# Mutating a nanobody against a fungal TUDOR domain protein

Let's begin with the two sequences. The target was the hypervirulence associated protein TUDOR domain-containing protein from Onygenales, or possibly one domain of it: MPRRRPQTPTPPDLPDPPSGSEKKENYVAGDKVYFVLQGGIEWRTGSISNKTSSTLMAVVIDDETEAEENIRTEYIRLRKP

The starting binder was a nanobody, numbered here sequentially along its chain: QVQLVESGGGVVQPGRSLRLSCAASGLNISFSYMGWYRQAPGKQRELVASIKGRDGETNYADSVKGRFTISRDNSKNTMYLQMNSLKPEDTAVYYCAKERRFQSGSTYTYWGQGTQVTVSS

Predicted structure:
């Protein structure tokens, strides 16, 4: 991993994103996404419900709960076919 | 940001029908827990009908079961309430709402502004 100047510790890297995913500057409602839950170690699938802040999106989790969680945009990737 | 706008309310005679619409913007309704609520003067707001999740499971208050039908059109990002066989006791302001449900069990609700339905002769 490339070293930065000595200062604060480097945060943990995100897991490698799924193949065929991409960052998007502005996610919109209805976008199908991969995302990582806060404290998570894996990319999960979901859909954008709405923006909740400048850095957070509400993501509906693709599972039986269909719960919505606020996810930082840096932990979101657009799913492409 | 998130906006829910109801329309289709009005004054009708008993036995007639109305169709309410709830247009959503800044919010995807396709997998949402959505509902119609109503509030008559001097009464508490009550759930009328809900449609939830990816499978679109519906539930109705006993007082409207068989008369009202909730639906959604995901391509128009719009939820509907078809109200048939209207009665004077259906007179109320009708609100659409979206409930966010977190894995923790906590919730948050977005509300529309409401649309008046008046059923009288």
């Amino acid at each position: 991993m490339p070293r930065r100047r000595p200062q604060t510790p480097t945060p943990p890297d995100l897991p490698d994103p799924p193949s065929g995913s991409e960052k998007k500057e502005n996610y919109v409602a209805g976008d199908k996404v991969y995302f990582v839950l806060q404290g998570g170690i894996e990319w999960r699938t979901g859909s954008i419900s709405n923006k909740t802040s400048s850095t957070l999106m509400a993501v509906v989790i693709d599972d039986e709960t269909e719960a919505e969680e606020n996810i930082r945009t840096e932990y979101i990737r657009l799913r492409k076919p | 940001q998130v906006q829910l706008v109801e329309s289709g309310g009005g004054v009708v005679q008993p036995g007639r029908s109305l169709r309410l619409s709830c247009a959503a913007s800044g919010l995807n309704i396709s997998f949402s827990y959505m509902g119609w609520y109503r509030q008559a003067p001097g009464k508490q707001r009550e759930l009328v009908a809900s449609i939830k999740g990816r499978d679109g499971e519906t539930n109705y208050a006993d007082s409207v079961k068989g008369r009202f039908t909730i639906s959604r059109d995901n391509s128009k990002n719009t939820m509907y309430l078809q109200m048939n066989s209207l009665k004077p006791e259906d007179t109320a302001v009708y609100y659409c709402a979206k409930e966010r449900r977190f894995q923790s069990g906590s919730t948050y609700t977005y509300w529309g502004q409401g649309t008046q339905v008046t059923v009288s002769s």

Now picture the site. It lay mostly on strands of the target, with a polar patch at S47, S49 and N50, hydrophobic side chains at V60 and I61, and an acidic stretch running from D62 and E66 in a loop to E68 and E69. The nanobody met the polar patch with CDR1, the acidic loop with CDR2, and the E68 strand with CDR3.

Every complex here was a computed model, and every binding outcome a prediction drawn from those models, with nothing measured. Each variant was compared with the best one so far, which I'll call the working design.

## F31R

In the binder's CDR1, F31 rested against target S47. With arginine in its place, the variant was predicted to bind better, and it became the working design.

R31 hydrogen-bonded to the target's S47 and I61 backbone, lay against V60, and formed salt bridges with D62 and E66. Arginine probably suited this spot because its long stem could cross a hydrophobic surface and deliver a positive charge to the acids beyond.

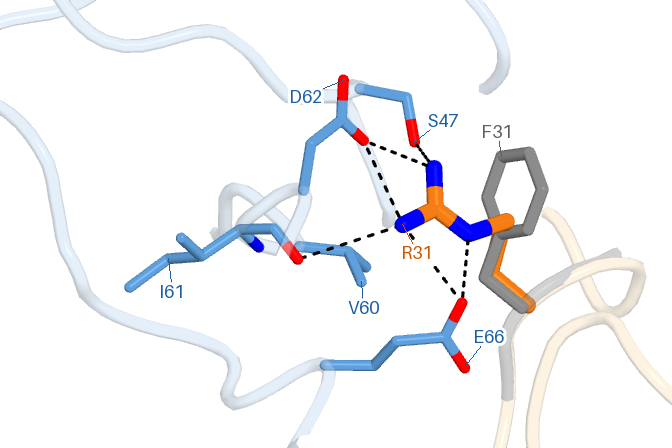
F31R, with the old side chain in gray, the new one in orange, and target S47, V60, I61, D62 and E66 in blue. Each close-up shows one of several predicted models, with close polar atoms joined by dashes; the description keeps to bonds found in a majority of the models.

## F102R and Q103Y

Over in CDR3, F102 leaned on target E69, while Q103 fitted against I61 and E69 and made a backbone hydrogen bond to E69. Mutating both reduced predicted binding, so the pair was dropped.

Yet R102 formed a salt bridge with target E69, and Y103 kept the glutamine's contacts, added packing with T65 and A67, and hydrogen-bonded to R44 and D63. These richer contacts did not explain the result.

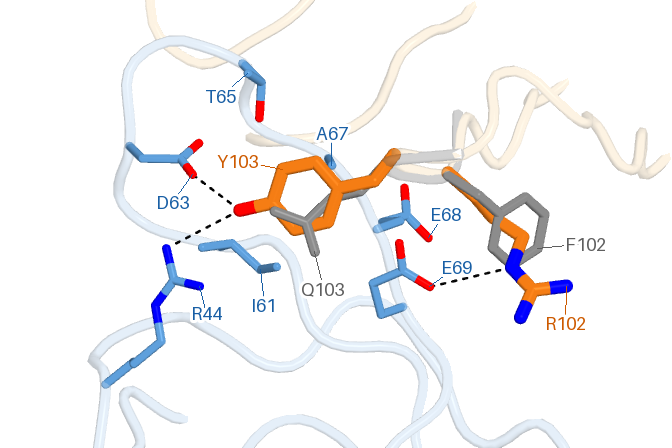
F102R and Q103Y, with target residues including R44, I61, D63 and E69.

## G26N and Y108E

G26 in CDR1 only grazed target S49, N50 and K51, and Y108 in CDR3 had no lasting contact with the target. The double variant was expected to be a much stronger binder, and both mutations were carried forward.

N26 merely brushed target A29, S49 and N50, and E108 found no steady partner. The contacts offered no explanation, and we cannot credit either mutation alone.

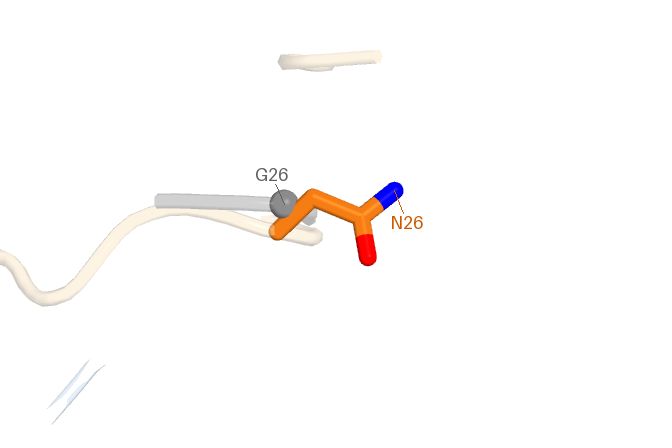
G26N, with no target residue near enough to be drawn.

## R100F

The binder's R100, in CDR3, lay along target E68, formed a salt bridge with it, and hydrogen-bonded to N70. With phenylalanine there, predicted binding was greatly reduced, and R100 stayed.

The variant could not be placed reliably on the target. A likely reason is that a phenyl ring supplies neither arginine's charge nor its hydrogen bond donors.

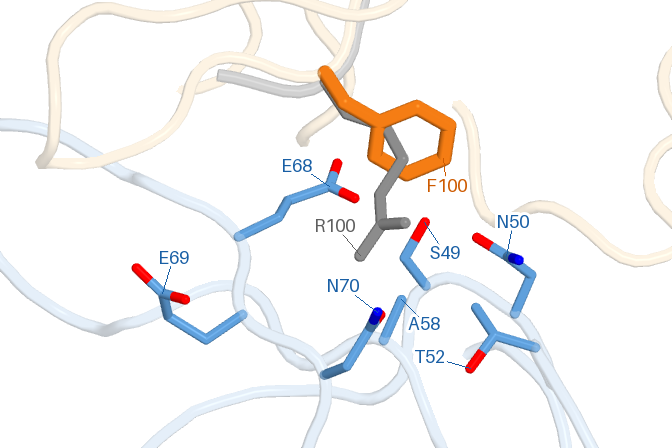
R100F laid onto the working design's pose, with target residues including N50, A58, E68 and N70.

## L27N and K98H

L27 in CDR1 sat against target N50, and K98 in CDR3 formed a salt bridge with target E68. This variant was predicted to bind far worse and was set aside.

N27 only skimmed the target, and the binder's N28 lost its packing with target A29. H98 reached E68 with a hydrogen bond in place of the salt bridge. Looser packing, lost charge or both may have been responsible.

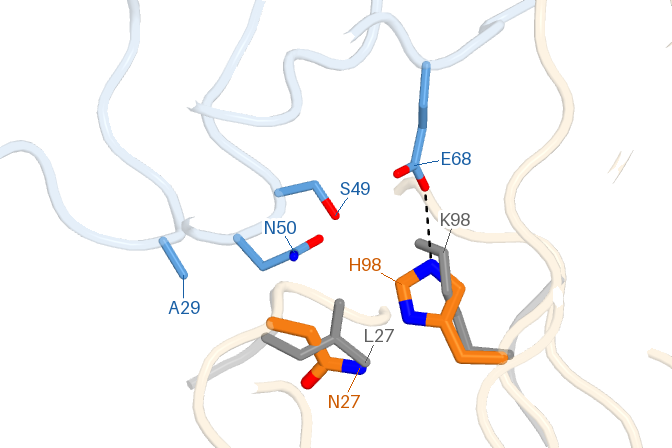
L27N and K98H, with target A29, S49, N50 and E68.

## Q103Y

Here tyrosine alone replaced the binder's Q103, which contacted target I61 and E69. The result was expected to be a much weaker binder, so glutamine remained.

No dependable arrangement of the complex emerged. Perhaps the ring was too bulky for this spot, although it had found room in the earlier variant with R102, on a different background.

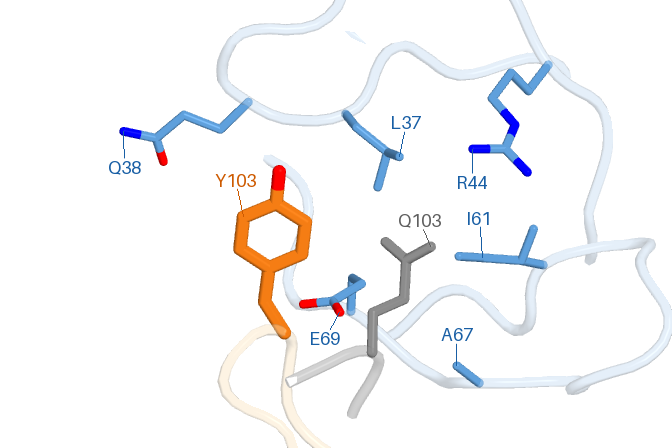
Q103Y laid onto the working design's pose, with target residues including L37, R44, I61 and E69.

## N26P and Q103N

The binder's N26 lightly touched target A29, S49 and N50, while its Q103 lay against I61 and E69. Predicted binding was sharply reduced by the two mutations, and neither was kept.

The modeled placement was too uncertain to read contacts from. Proline may have constrained CDR1, or the shorter asparagine may have fallen short of target I61.

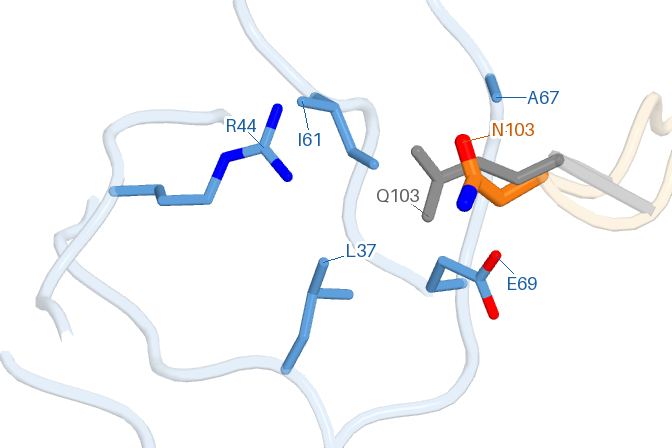
Q103N, with target L37, R44, I61, A67 and E69.

## R31V and K98W

Recall that the binder's R31 reached past target S47, V60 and I61 to D62 and E66, and its K98 paired with E68. With valine and tryptophan in their places, the variant was predicted to bind much worse and was discarded.

It had no trustworthy pose. Removing positive charges opposite an acidic surface was a plausible cause, though their separate costs were unresolved.

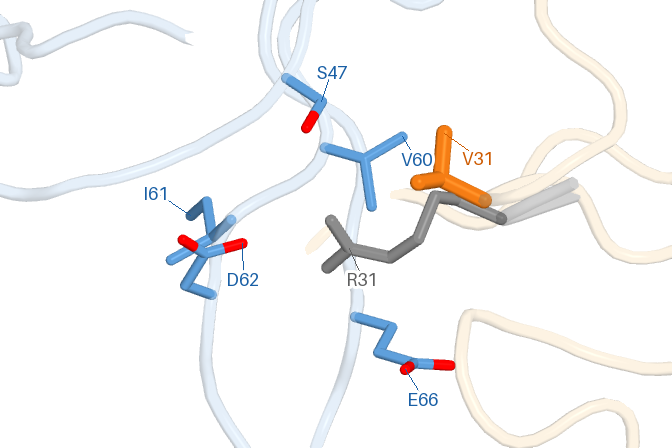
R31V, with target S47, V60, I61, D62 and E66.

## N26G and R31L

Within CDR1, the lightly engaged N26 went back to glycine, and leucine replaced R31, the partner of target D62 and E66. Predicted binding was reduced, and the working design stood.

G26 grazed target S49 and N50. L31 packed against S47 and V60 but made none of arginine's polar contacts. The binder's R54 gained a salt bridge with target E66, apparently without making up the difference.

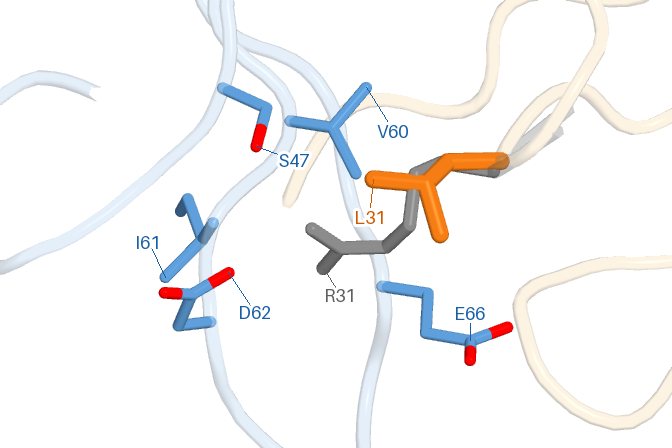
R31L, with target S47, V60, I61, D62 and E66.

## S32T and Y110L

S32 in CDR1 scarcely reached target E68, and Y110 in CDR3 hydrogen-bonded to target N50. Together the mutations gave what was expected to be a far weaker binder, and both were left behind.

T32 made only glancing contact with target S49, V60 and E68, and L110 had no stable contact. Losing the tyrosine's hydrogen bond may have mattered, as may adding a branched side chain at position 32.

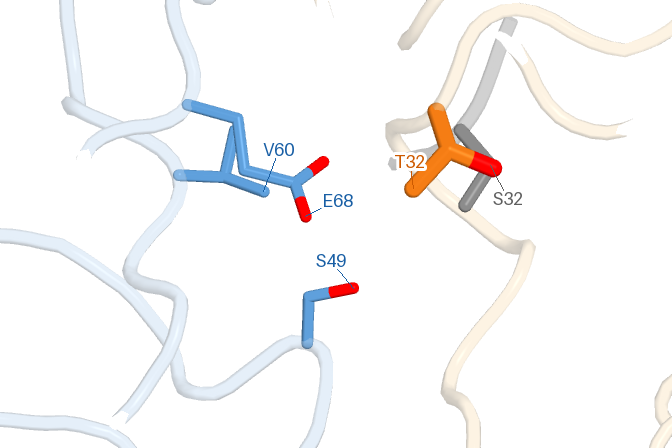
S32T, with target S49, V60 and E68.

## R31L

Now take leucine by itself in place of the binder's R31, with its hydrogen bonds and its salt bridges to target D62 and E66. This variant was predicted to bind worse, so arginine was retained.

L31 kept only the packing with target V60. That suggested hydrophobic contact was just part of the job, and that the charged tip contributed too.

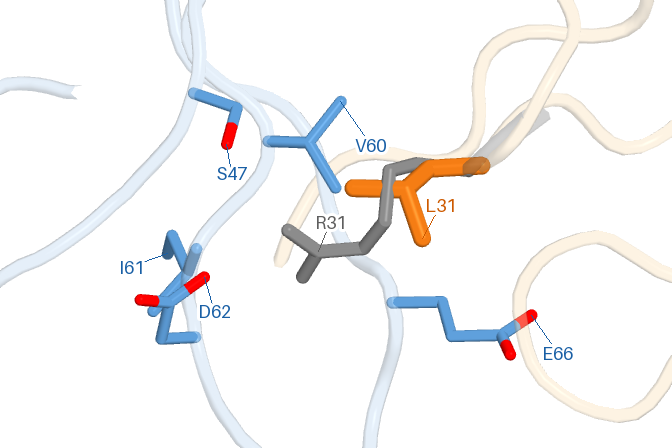
R31L, with target S47, V60, I61, D62 and E66.

## S32G

This mutation removed the side chain of the binder's S32, a residue in faint contact with target E68. Predicted binding was improved, and the variant became the working design.

G32 made a backbone hydrogen bond to target E66. Meanwhile, the binder lost the hydrogen bond from R31 to target S47 and the backbone hydrogen bond between R54 and target E66. Glycine's small size and flexibility may have let CDR1 settle more comfortably against the acidic loop.

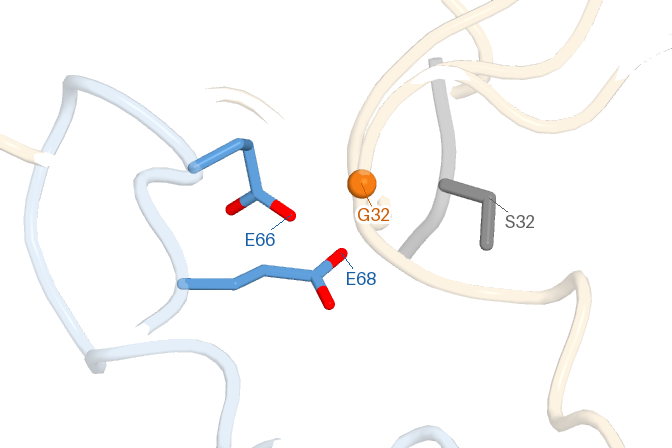
S32G, with target E66 and E68.

## L27F

By this point, L27 in CDR1 nestled against target S49 and N50. The phenylalanine variant was expected to be a weaker binder and was not adopted.

F27 only brushed the surface. The binder's R100 gained a hydrogen bond to target S49, but its N28 lost the backbone pairing with that same residue. The larger ring probably nudged CDR1 away from the strand.

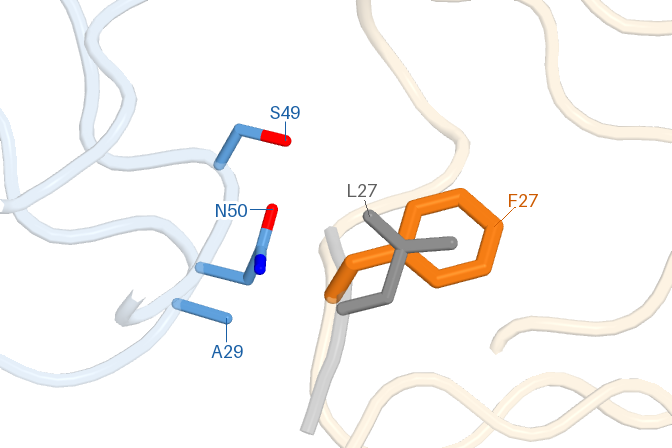
L27F, with target A29, S49 and N50.

## K98L

The binder's K98 still formed its salt bridge with target E68. With leucine substituted, the design was predicted to bind far worse, and lysine stayed.

No reliable binding geometry was found. This mutation stood alone, however, and histidine and tryptophan had also appeared here in poorly ranked variants. All were consistent with a need for a full positive charge near target E68.

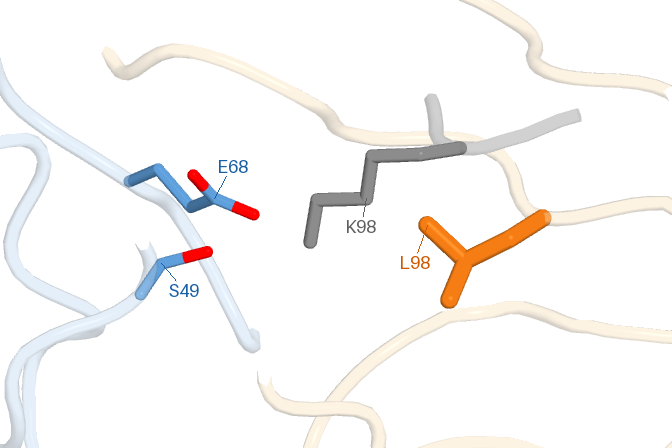
K98L, with target S49 and E68.

## R100F with G32 in place

In the current working design, R100 hydrogen-bonded to target N50, lay against A58 and E68, and kept its salt bridge with E68. Phenylalanine again greatly reduced predicted binding and was rejected.

This time the contacts could be read. F100 rested on target N50 and E68 with neither the hydrogen bond nor the salt bridge, so packing alone seemed a poor substitute.

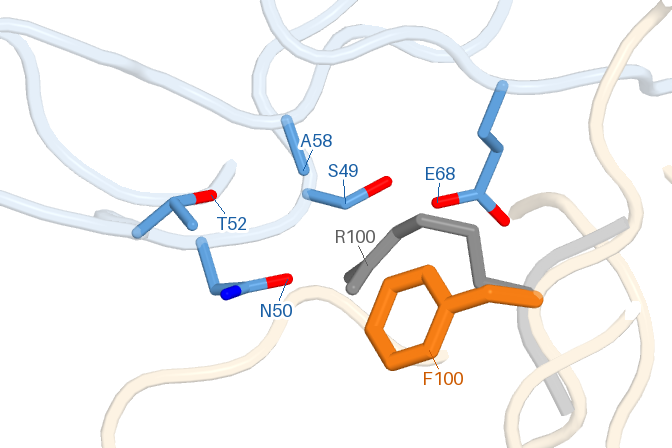
R100F, with target S49, N50, T52, A58 and E68.

## G53R and R100K

G53 in CDR2 just grazed target E66, while R100 in CDR3 engaged target N50, A58 and E68. The double variant was predicted to bind worse and was not kept.

R53 packed against target E66 without a salt bridge. K100 preserved the bonds to N50 and E68 but lost contact with A58. Elsewhere in the binder, R31 and R54 regained their hydrogen bonds to target S47 and E66, respectively, R31 added packing with E66, and L27 lost its packing with S49. Lysine may have filled the space less well than arginine, but G53R could equally have been responsible.

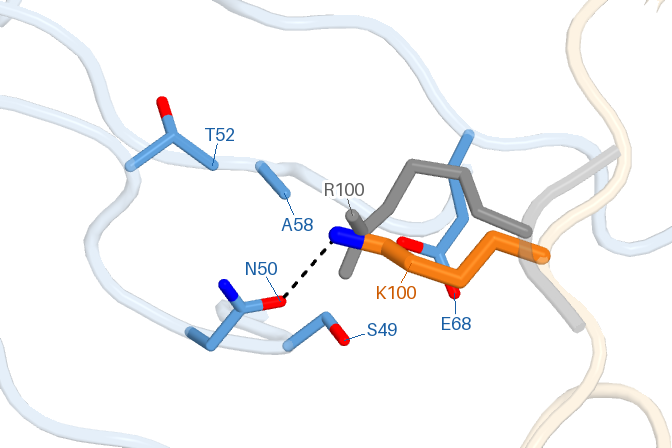
R100K, with target S49, N50, T52, A58 and E68.

## G26N, F31R, S32G and Y108E together

The best design overall carried these four mutations: QVQLVESGGGVVQPGRSLRLSCAASNLNISRGYMGWYRQAPGKQRELVASIKGRDGETNYADSVKGRFTISRDNSKNTMYLQMNSLKPEDTAVYYCAKERRFQSGSTETYWGQGTQVTVSS

It was expected to be a much stronger binder than the start, and its interface was modeled with confidence.

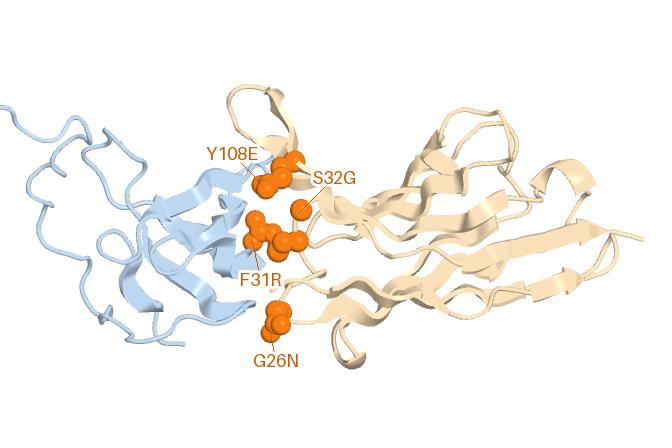
The final complex, with the target in pale blue, the binder in pale orange, and side chains that differ from the start as orange spheres.

So what did this target want? Above all, the predictions favored positive side chains placed to meet its acids: arginine at binder position 31 for D62 and E66, and lysine at 98 and arginine at 100 for E68. The binder's R54, never varied, also paired with target D62. Extra charge was no guarantee, since the variants adding arginine at 53 or 102 fell behind, each alongside another mutation.

Around those charges, the predictions favored a close fit. On the binder, that meant leucine at 27 against target S49 and N50, glycine at 32 beside E66, and glutamine at 103 against I61 and E69. Backbone pairing joined binder N28 to target S49 and binder R101 to target E68. The binder's N26 and E108 were favored as a pair for unexplained reasons, and the case for keeping Y110 also rested on a double variant.

What the predictions argued against was trading the charges at binder positions 31, 98 or 100 for hydrophobic side chains, or putting aromatic rings at 27 or 103.